# Shaping a minibinder against an archaeal ACT domain-containing protein

A phenylalanine with its backbone open to strand pairing marks this site on the target, an ACT domain-containing protein from Archaea. All structures and binding effects described here come from computation, not measurement.

Target: MEREFSVKLEDSPGELARVTDVLQKDGVNLRTIAIEHYAKVVRVITSDPEKARQNLTESDMMFSERDLLVAKLKNGPGELARVSRALAEEGVNIDSAYMIDKDSTYVHMALAVSDENKAMKILKL

Starting 64-residue binder: MIVKVKRLPSGIIQIRYVNEKGETVHLNRKGVSKEVLKLILEELKKHGDEVELNEDVKEFLKQN

The predicted pose of the binder on its target:
Amino acid sequence: MEREFSVKLEDSPGELARVTDVLQKDGVNLRTIAIEHYAKVVRVITSDPEKARQNLTESDMMFSERDLLVAKLKNGPGELARVSRALAEEGVNIDSAYMIDKDSTYVHMALAVSDENKAMKILKL
Amino acid sequence: MIVKVKRLPSGIIQIRYVNEKGETVHLNRKGVSKEVLKLILEELKKHGDEVELNEDVKEFLKQN
């Protein structure tokens, strides 16, 4: 299980730099970062979720967090598309997808989904 | 919906809830007066939310 933090960006210059500085305070590392320009949101996976939460809270930031489902997929063409289609057929959206580990045979994907219980059934987790 | 309201040792008012997407939302505010906090709590209760307060919030509201 991985944890995603989504931090709201204010509409001003340098907001991304400020948010990333806050997230990395006290040695927290950012494993993955994604910026959604239209939504004004930065999404991250960190090395220390508890400390990241504390850093964001102490800086009075607006943020949300959720668990990510980790799916082990074959490392080959079409595997993520297959998973995405299977979820879509049951009305489950994938809000975020991160590659967190891979080898020649498998890839581990961290997925933020709109319905975790349904997704777990579909993916047989 | 259950909305948790905490006053942190730093004086920050933290409002936490789980939204329809299953995300835990954190709204953190510095410098919230007792009067503003009372208005916030009234609005939350008006919408039918079940509001949980930590002891530090309760104590803060009792201060003169």

The binder's third strand pairs with the target through backbone hydrogen bonds, T24 to target E65 and H26 to target F63. Its second strand and the loop carrying N28 and K30 lie against target T57, E58 and D60. Substitutions are always in the binder, and each candidate is built from and compared with the current lead, initially the starting design.

1. Q: Q14 grazes target T57, N28 hydrogen-bonds to the backbone of target M61, and K30 rests on target D60. What does Q14T+N28D+K30H do? A: The candidate is far inferior by the score, with no reliable placement. D28 may be repelled by target D60, though its effect is not isolated.

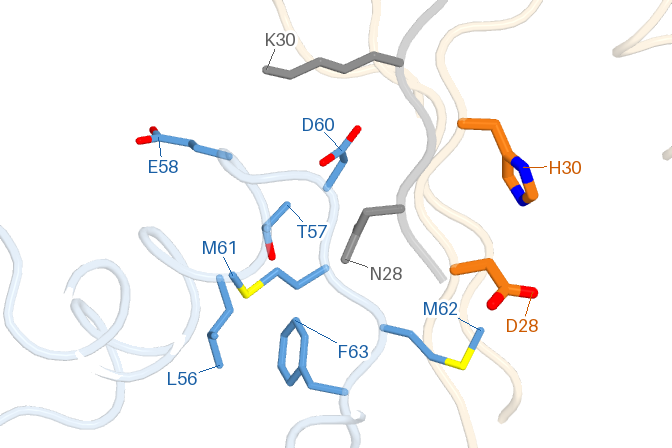
N28D and K30H on the earlier pose near target T57, D60 and M61, with old side chains gray, new ones orange and target residues blue. Here and below, any dashes link polar atoms that lie close in one sampled model; some don't hold up in repeat predictions, and the text doesn't count them.

2. Q: E23 forms a salt bridge with target R66, while N28 and K30 touch target D60. How does E23I+N28D+K30R fare? A: The modelled interface deteriorates sharply, and no dependable pose emerges. N28D is again a suspect, since aspartate lacks the amide's hydrogen-bond donor.

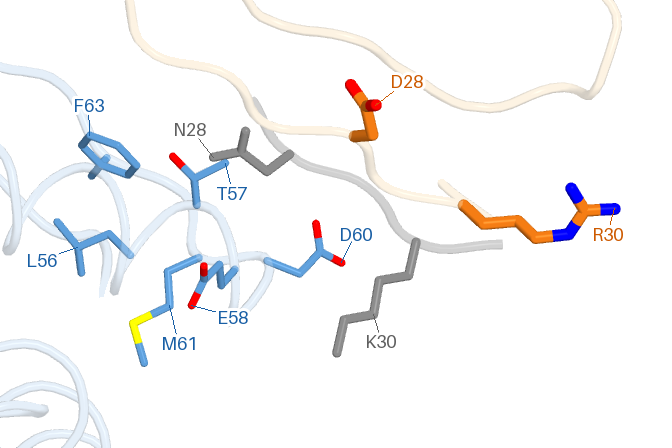
N28D and K30R near target E58, D60 and M61.

3. Q: Loop residue K21 has no steady partner, H26 lies against target R53, F63 and E65, and N28 against target T57 and D60. What follows from K21Y+H26D+N28Y? A: It is greatly inferior by the score and cannot be placed with confidence. Two well-connected side chains change together, and either could be responsible.

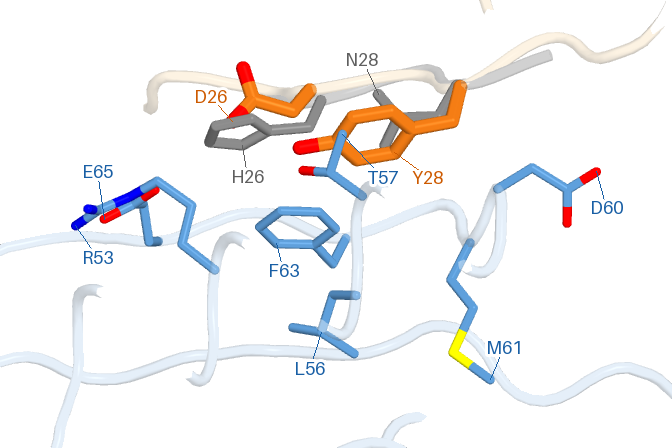
H26D and N28Y on the earlier pose, near target R53, D60, F63 and E65.

4. Q: Q14 brushes target T57, second-strand N19 lacks a steady contact, and K30 meets target D60. What about Q14E+N19D+K30R? A: The score is about level, so the start remains the current lead. R30 gains a salt bridge to target D60 and a hydrogen bond to the backbone of target E58, but these may barely repay the water they displace.

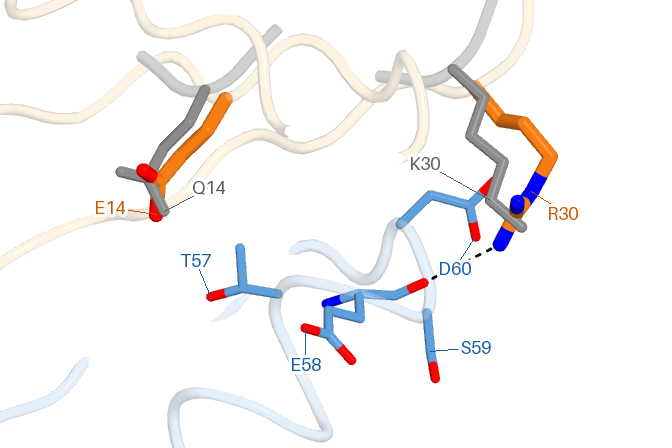
K30R and Q14E near target T57, E58 and D60.

5. Q: I12 touches target E58, Q14 skims target T57, and L27 sits on target M62. What does I12Y+Q14H+L27M bring? A: Little changes by the score. Y12 spreads over target E58, S59 and D60, H14 settles on target T57, and M27 keeps target M62. N28 and K30 lose their packing against target D60, perhaps cancelling the gains.

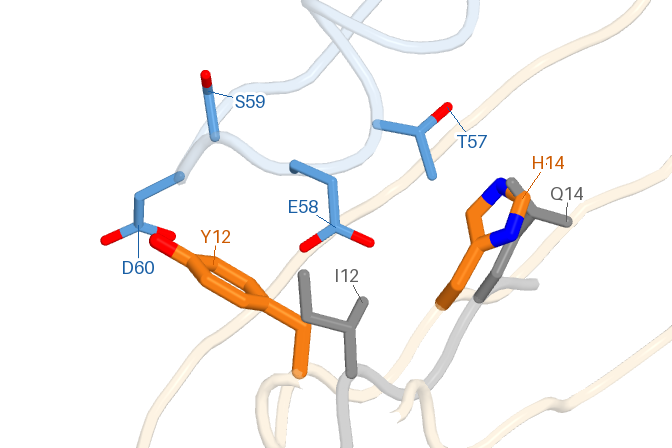
I12Y and Q14H beside target T57 through D60.

6. Q: Q14 only just reaches target T57. What does Q14H do alone? A: It roughly ties and is not kept. The ring lies against target T57, but I12 leaves target E58, suggesting an even trade.

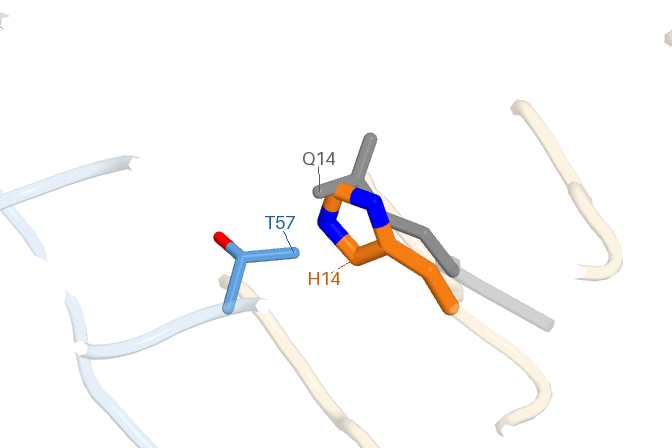
Q14H beside target T57.

7. Q: I12 rests on target E58, K21 has no steady partner, and third-strand G22 grazes target E65 and R66. How does I12M+K21R+G22R compare? A: The modelled interface improves, and this becomes the current lead. M12 contacts target T57, R21 touches target E116 while nearing positive target R66, and R22 forms salt bridges with target D67 and E116. Reaching these acids plausibly helps, although no substitution is tested separately here.

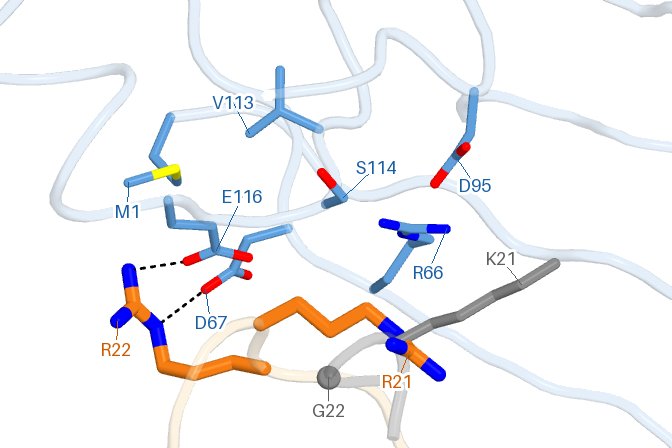
G22R and K21R near target R66, D67 and E116.

8. Q: M12 now touches target T57, Q14 has no steady contact, and T24 pairs with the backbone of target E65. What comes of M12I+Q14H+T24I? A: The result is inferior by the score. I12 meets target E58 and D60, H14 brushes target T57, and I24 keeps the pairing while packing against target E65. Binder E20 and R21 lose contacts with target E116, which may contribute.

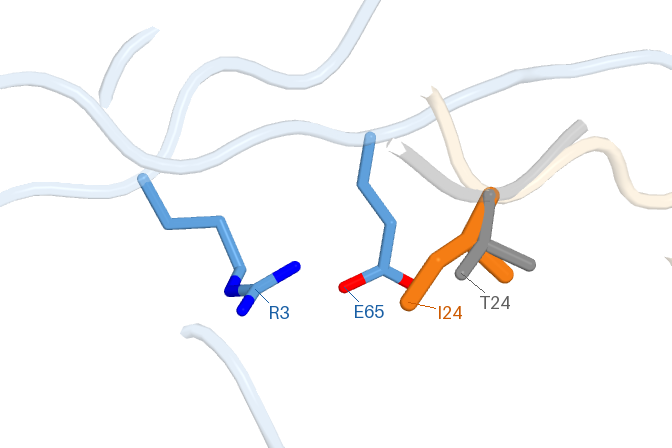
T24I near target R3 and E65.

9. Q: Q14, helix residue K45 and fourth-strand E50 all lack steady target contacts. What does Q14H+K45D+E50I do? A: The modelled interface improves greatly, and all three substitutions carry forward. The pose shifts: H14 meets target T57, M12 reaches target D60, H26 regains target R53, and E23 recovers its salt bridge to target R66. D45 and I50 make no steady contact, and Q14H was neutral earlier, so the contacts do not settle which substitution matters.

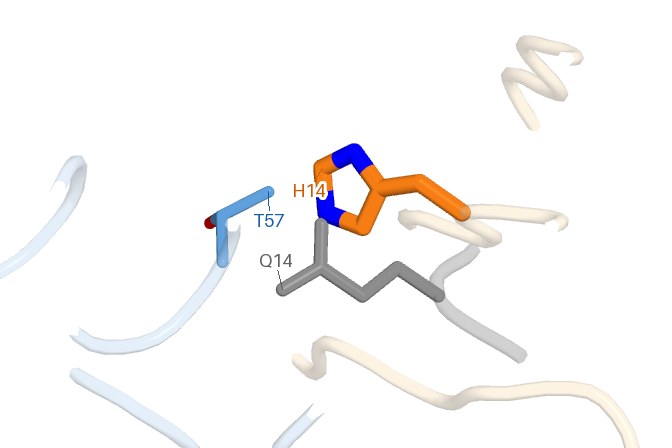
Q14H beside target T57, with the old binder laid onto the new pose.

10. Q: R22 now only skims target E65, R66 and N117, T24 pairs with target E65, and H26 contacts target R53, F63 and E65. What about R22G+T24E+H26Y? A: By the score it is far inferior, and its placement is uncertain. E24 may repel target E65, and tyrosine may not fit where histidine does.

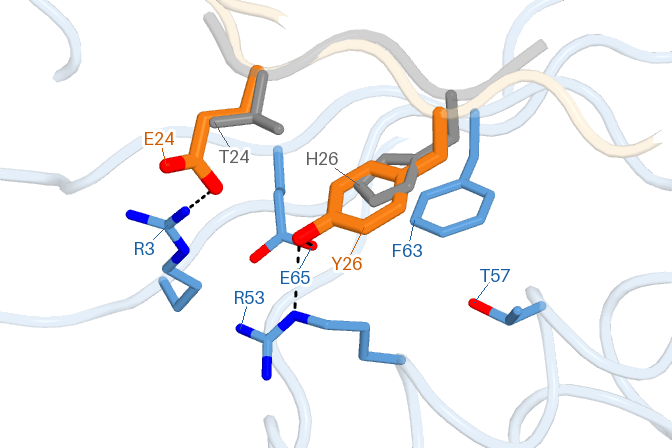
H26Y and T24E near target R3, R53, F63 and E65.

11. Q: M12 covers target E58 and D60, H14 rests on target T57, and R22 makes only glancing contacts. How does M12I+H14N+R22G fare? A: A large deterioration of the modelled interface follows. I12 keeps only target E58, N14 still touches target T57, and N28 loses its hydrogen bond to target D60 and its packing on target M62. That loosened loop may matter, as may like charges meeting at binder R21 and E23.

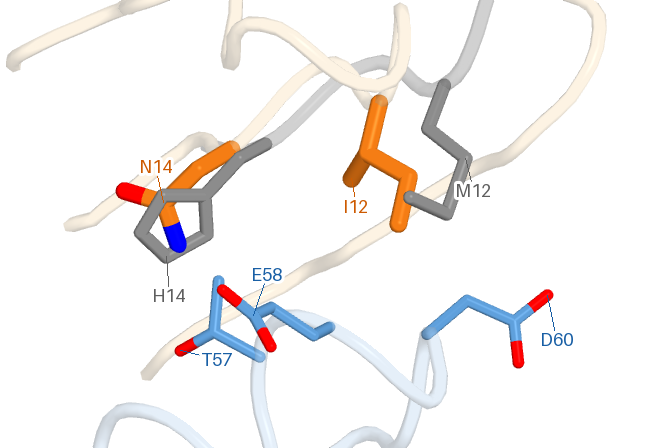
M12I and H14N near target T57, E58 and D60.

12. Q: Loop residue R21 has no steady target partner. What does R21Y change? A: The score holds about steady, and the current lead stays. Y21 merely grazes target R66, probably too lightly to count.

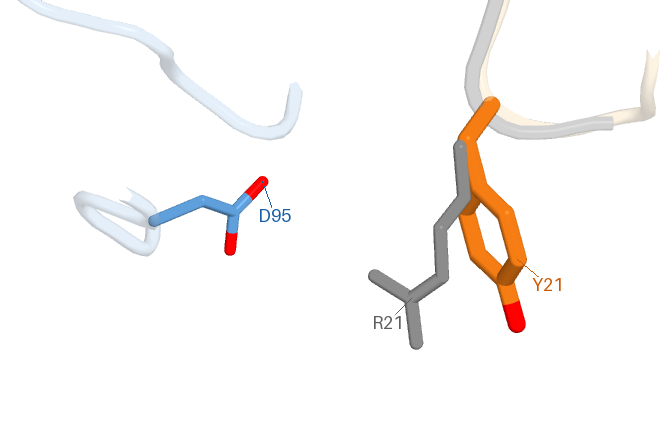
R21Y with target D95.

13. Q: M12 lies against target E58 and D60. What does M12I do alone? A: It is superior by the score and becomes the current lead. I12 touches the same residues, so the contacts offer no explanation, though a branched, less flexible side chain may suit the strand. The setbacks in candidates 8 and 11 therefore probably reflect their other substitutions or context.

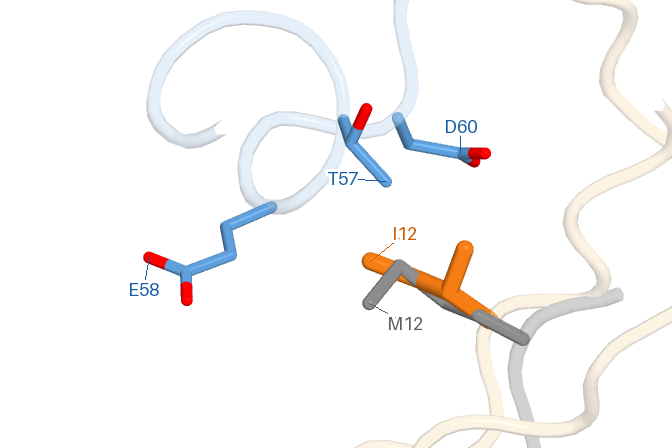
M12I near target T57, E58 and D60.

14. Q: H14 sits on target T57, L27 brushes target M62, and N28 touches target M62 and hydrogen-bonds to the backbone of target D60. What follows from H14L+L27S+N28H? A: The modelled interface deteriorates severely, leaving no trustworthy pose. Losing either H14 or the compact N28 amide could explain it, and L27S may contribute.

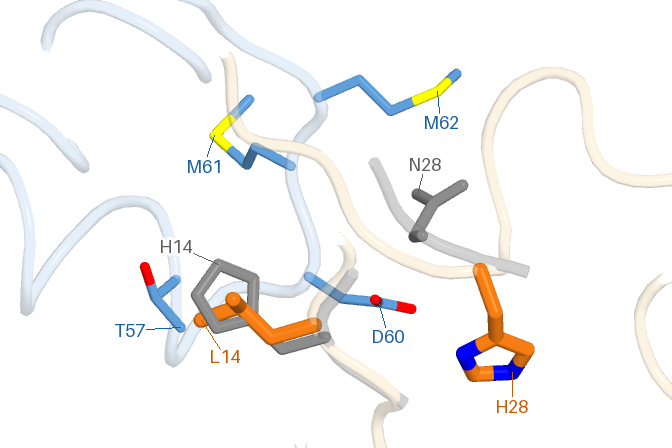
N28H and H14L on the earlier pose, near target T57, D60 and M62.

15. Q: R21 still lacks a steady contact. How does R21M compare? A: It is essentially even by the score and is not adopted. M21 scarcely reaches target D95, consistent with a tolerant, peripheral position.

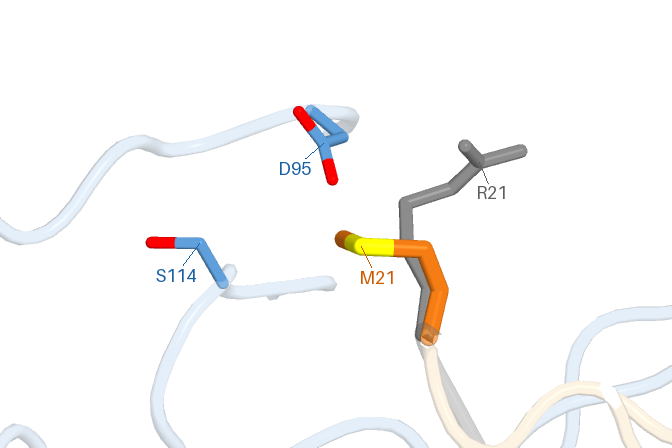
R21M near target D95 and S114.

16. Q: H26 packs against target R53 and F63 and hydrogen-bonds to target E65. What does H26D do alone? A: This candidate is far inferior by the score, with no reliable pose. Aspartate probably gives up the ring's packing while setting a negative charge beside target E65. This substitution could also account for candidate 3.

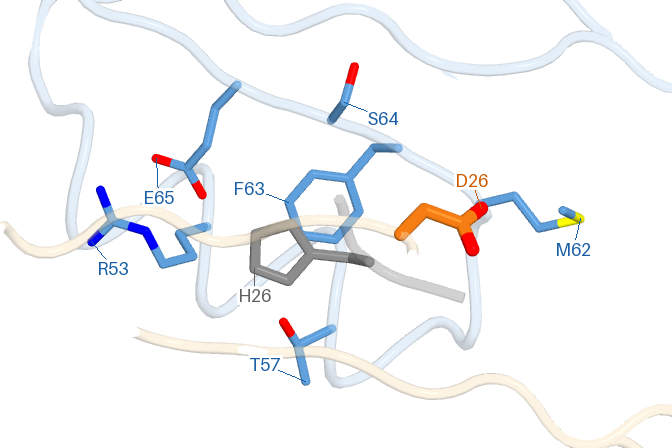
H26D near target R53, F63 and E65.

17. Q: E23 lies along target R66 and forms a salt bridge with it. What about E23Q? A: The score hardly moves, and E23 stays. Q23 keeps the packing without the salt bridge, suggesting that the charge is dispensable.

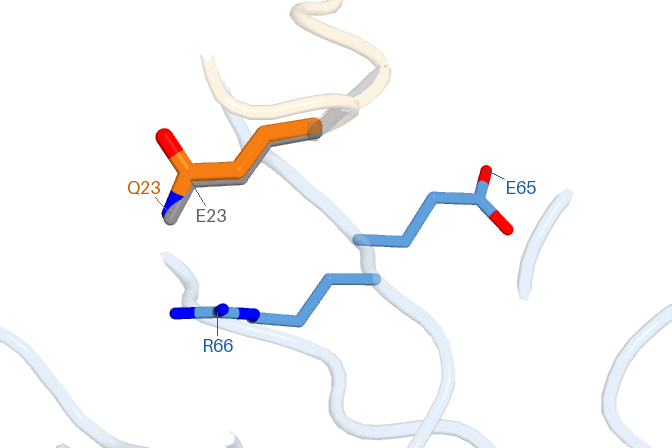
E23Q near target E65 and R66.

18. Q: Second-strand I13 grazes target D60, R22 grazes target E65, and N28 holds target D60 and M62. What comes of I13V+R22L+N28F? A: The modelled interface deteriorates greatly. The binder takes a different pose, with L22 on target G91, F28 on target L80 and A97, and V13 without a steady partner. Phenylalanine cannot make the amide's hydrogen bond and may favor a greasier patch.

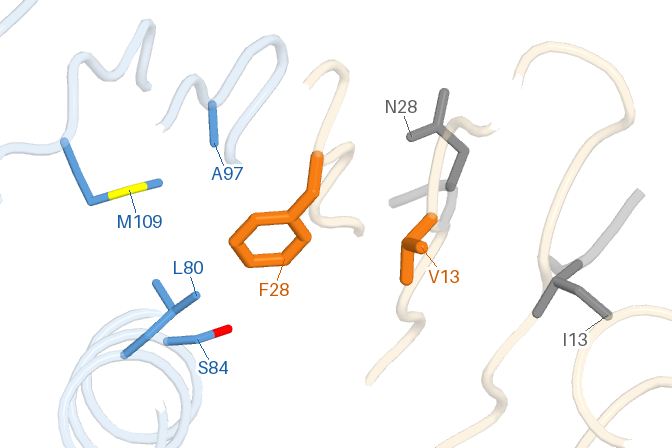
N28F and I13V with target L80 and A97, the old binder laid onto the new pose.

19. Q: H14 rests against target T57. What does H14I do alone? A: It is markedly inferior by the score, a large drop that leaves no convincing placement. Histidine's flat, polar ring may fit this pose especially well, since glutamine, glutamate and histidine all appear in comparable designs before the shift.

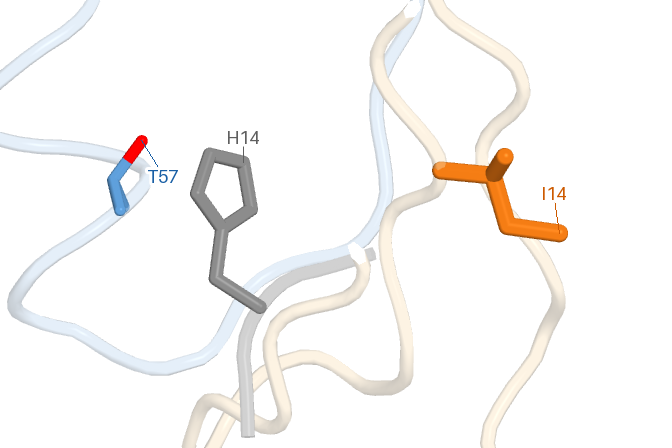
H14I on the earlier pose, beside target T57.

The best design overall is candidate 13, which differs from the start by Q14H+K21R+G22R+K45D+E50I. It is far superior to the start by the score, and its interface is confidently predicted.

Final binder: MIVKVKRLPSGIIHIRYVNERRETVHLNRKGVSKEVLKLILEELDKHGDIVELNEDVKEFLKQN

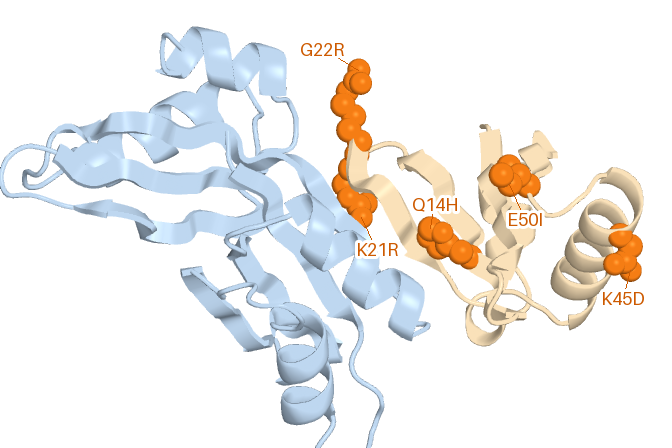
The final complex, with the target pale blue, the binder pale orange and side chains that differ from the start as orange spheres.

The predictions favor a binder strand that pairs with target E65 and F63 through positions 24 and 26. Histidine at 26 supplies both ring packing and a hydrogen bond. On the neighboring strand, the final pose favors histidine at 14 against target T57, and isoleucine over methionine at 12 against target E58 and D60. Asparagine at 28 appears to anchor the loop to the target backbone: every candidate replacing it fares much worse, though always with other substitutions present. Position 21 tolerates varied side chains, and position 23 can meet target R66 with either an acid or an amide. For predicted binding, the clearest things to avoid are aspartate at 26 and isoleucine at 14, followed less certainly by acidic or aromatic residues at 28.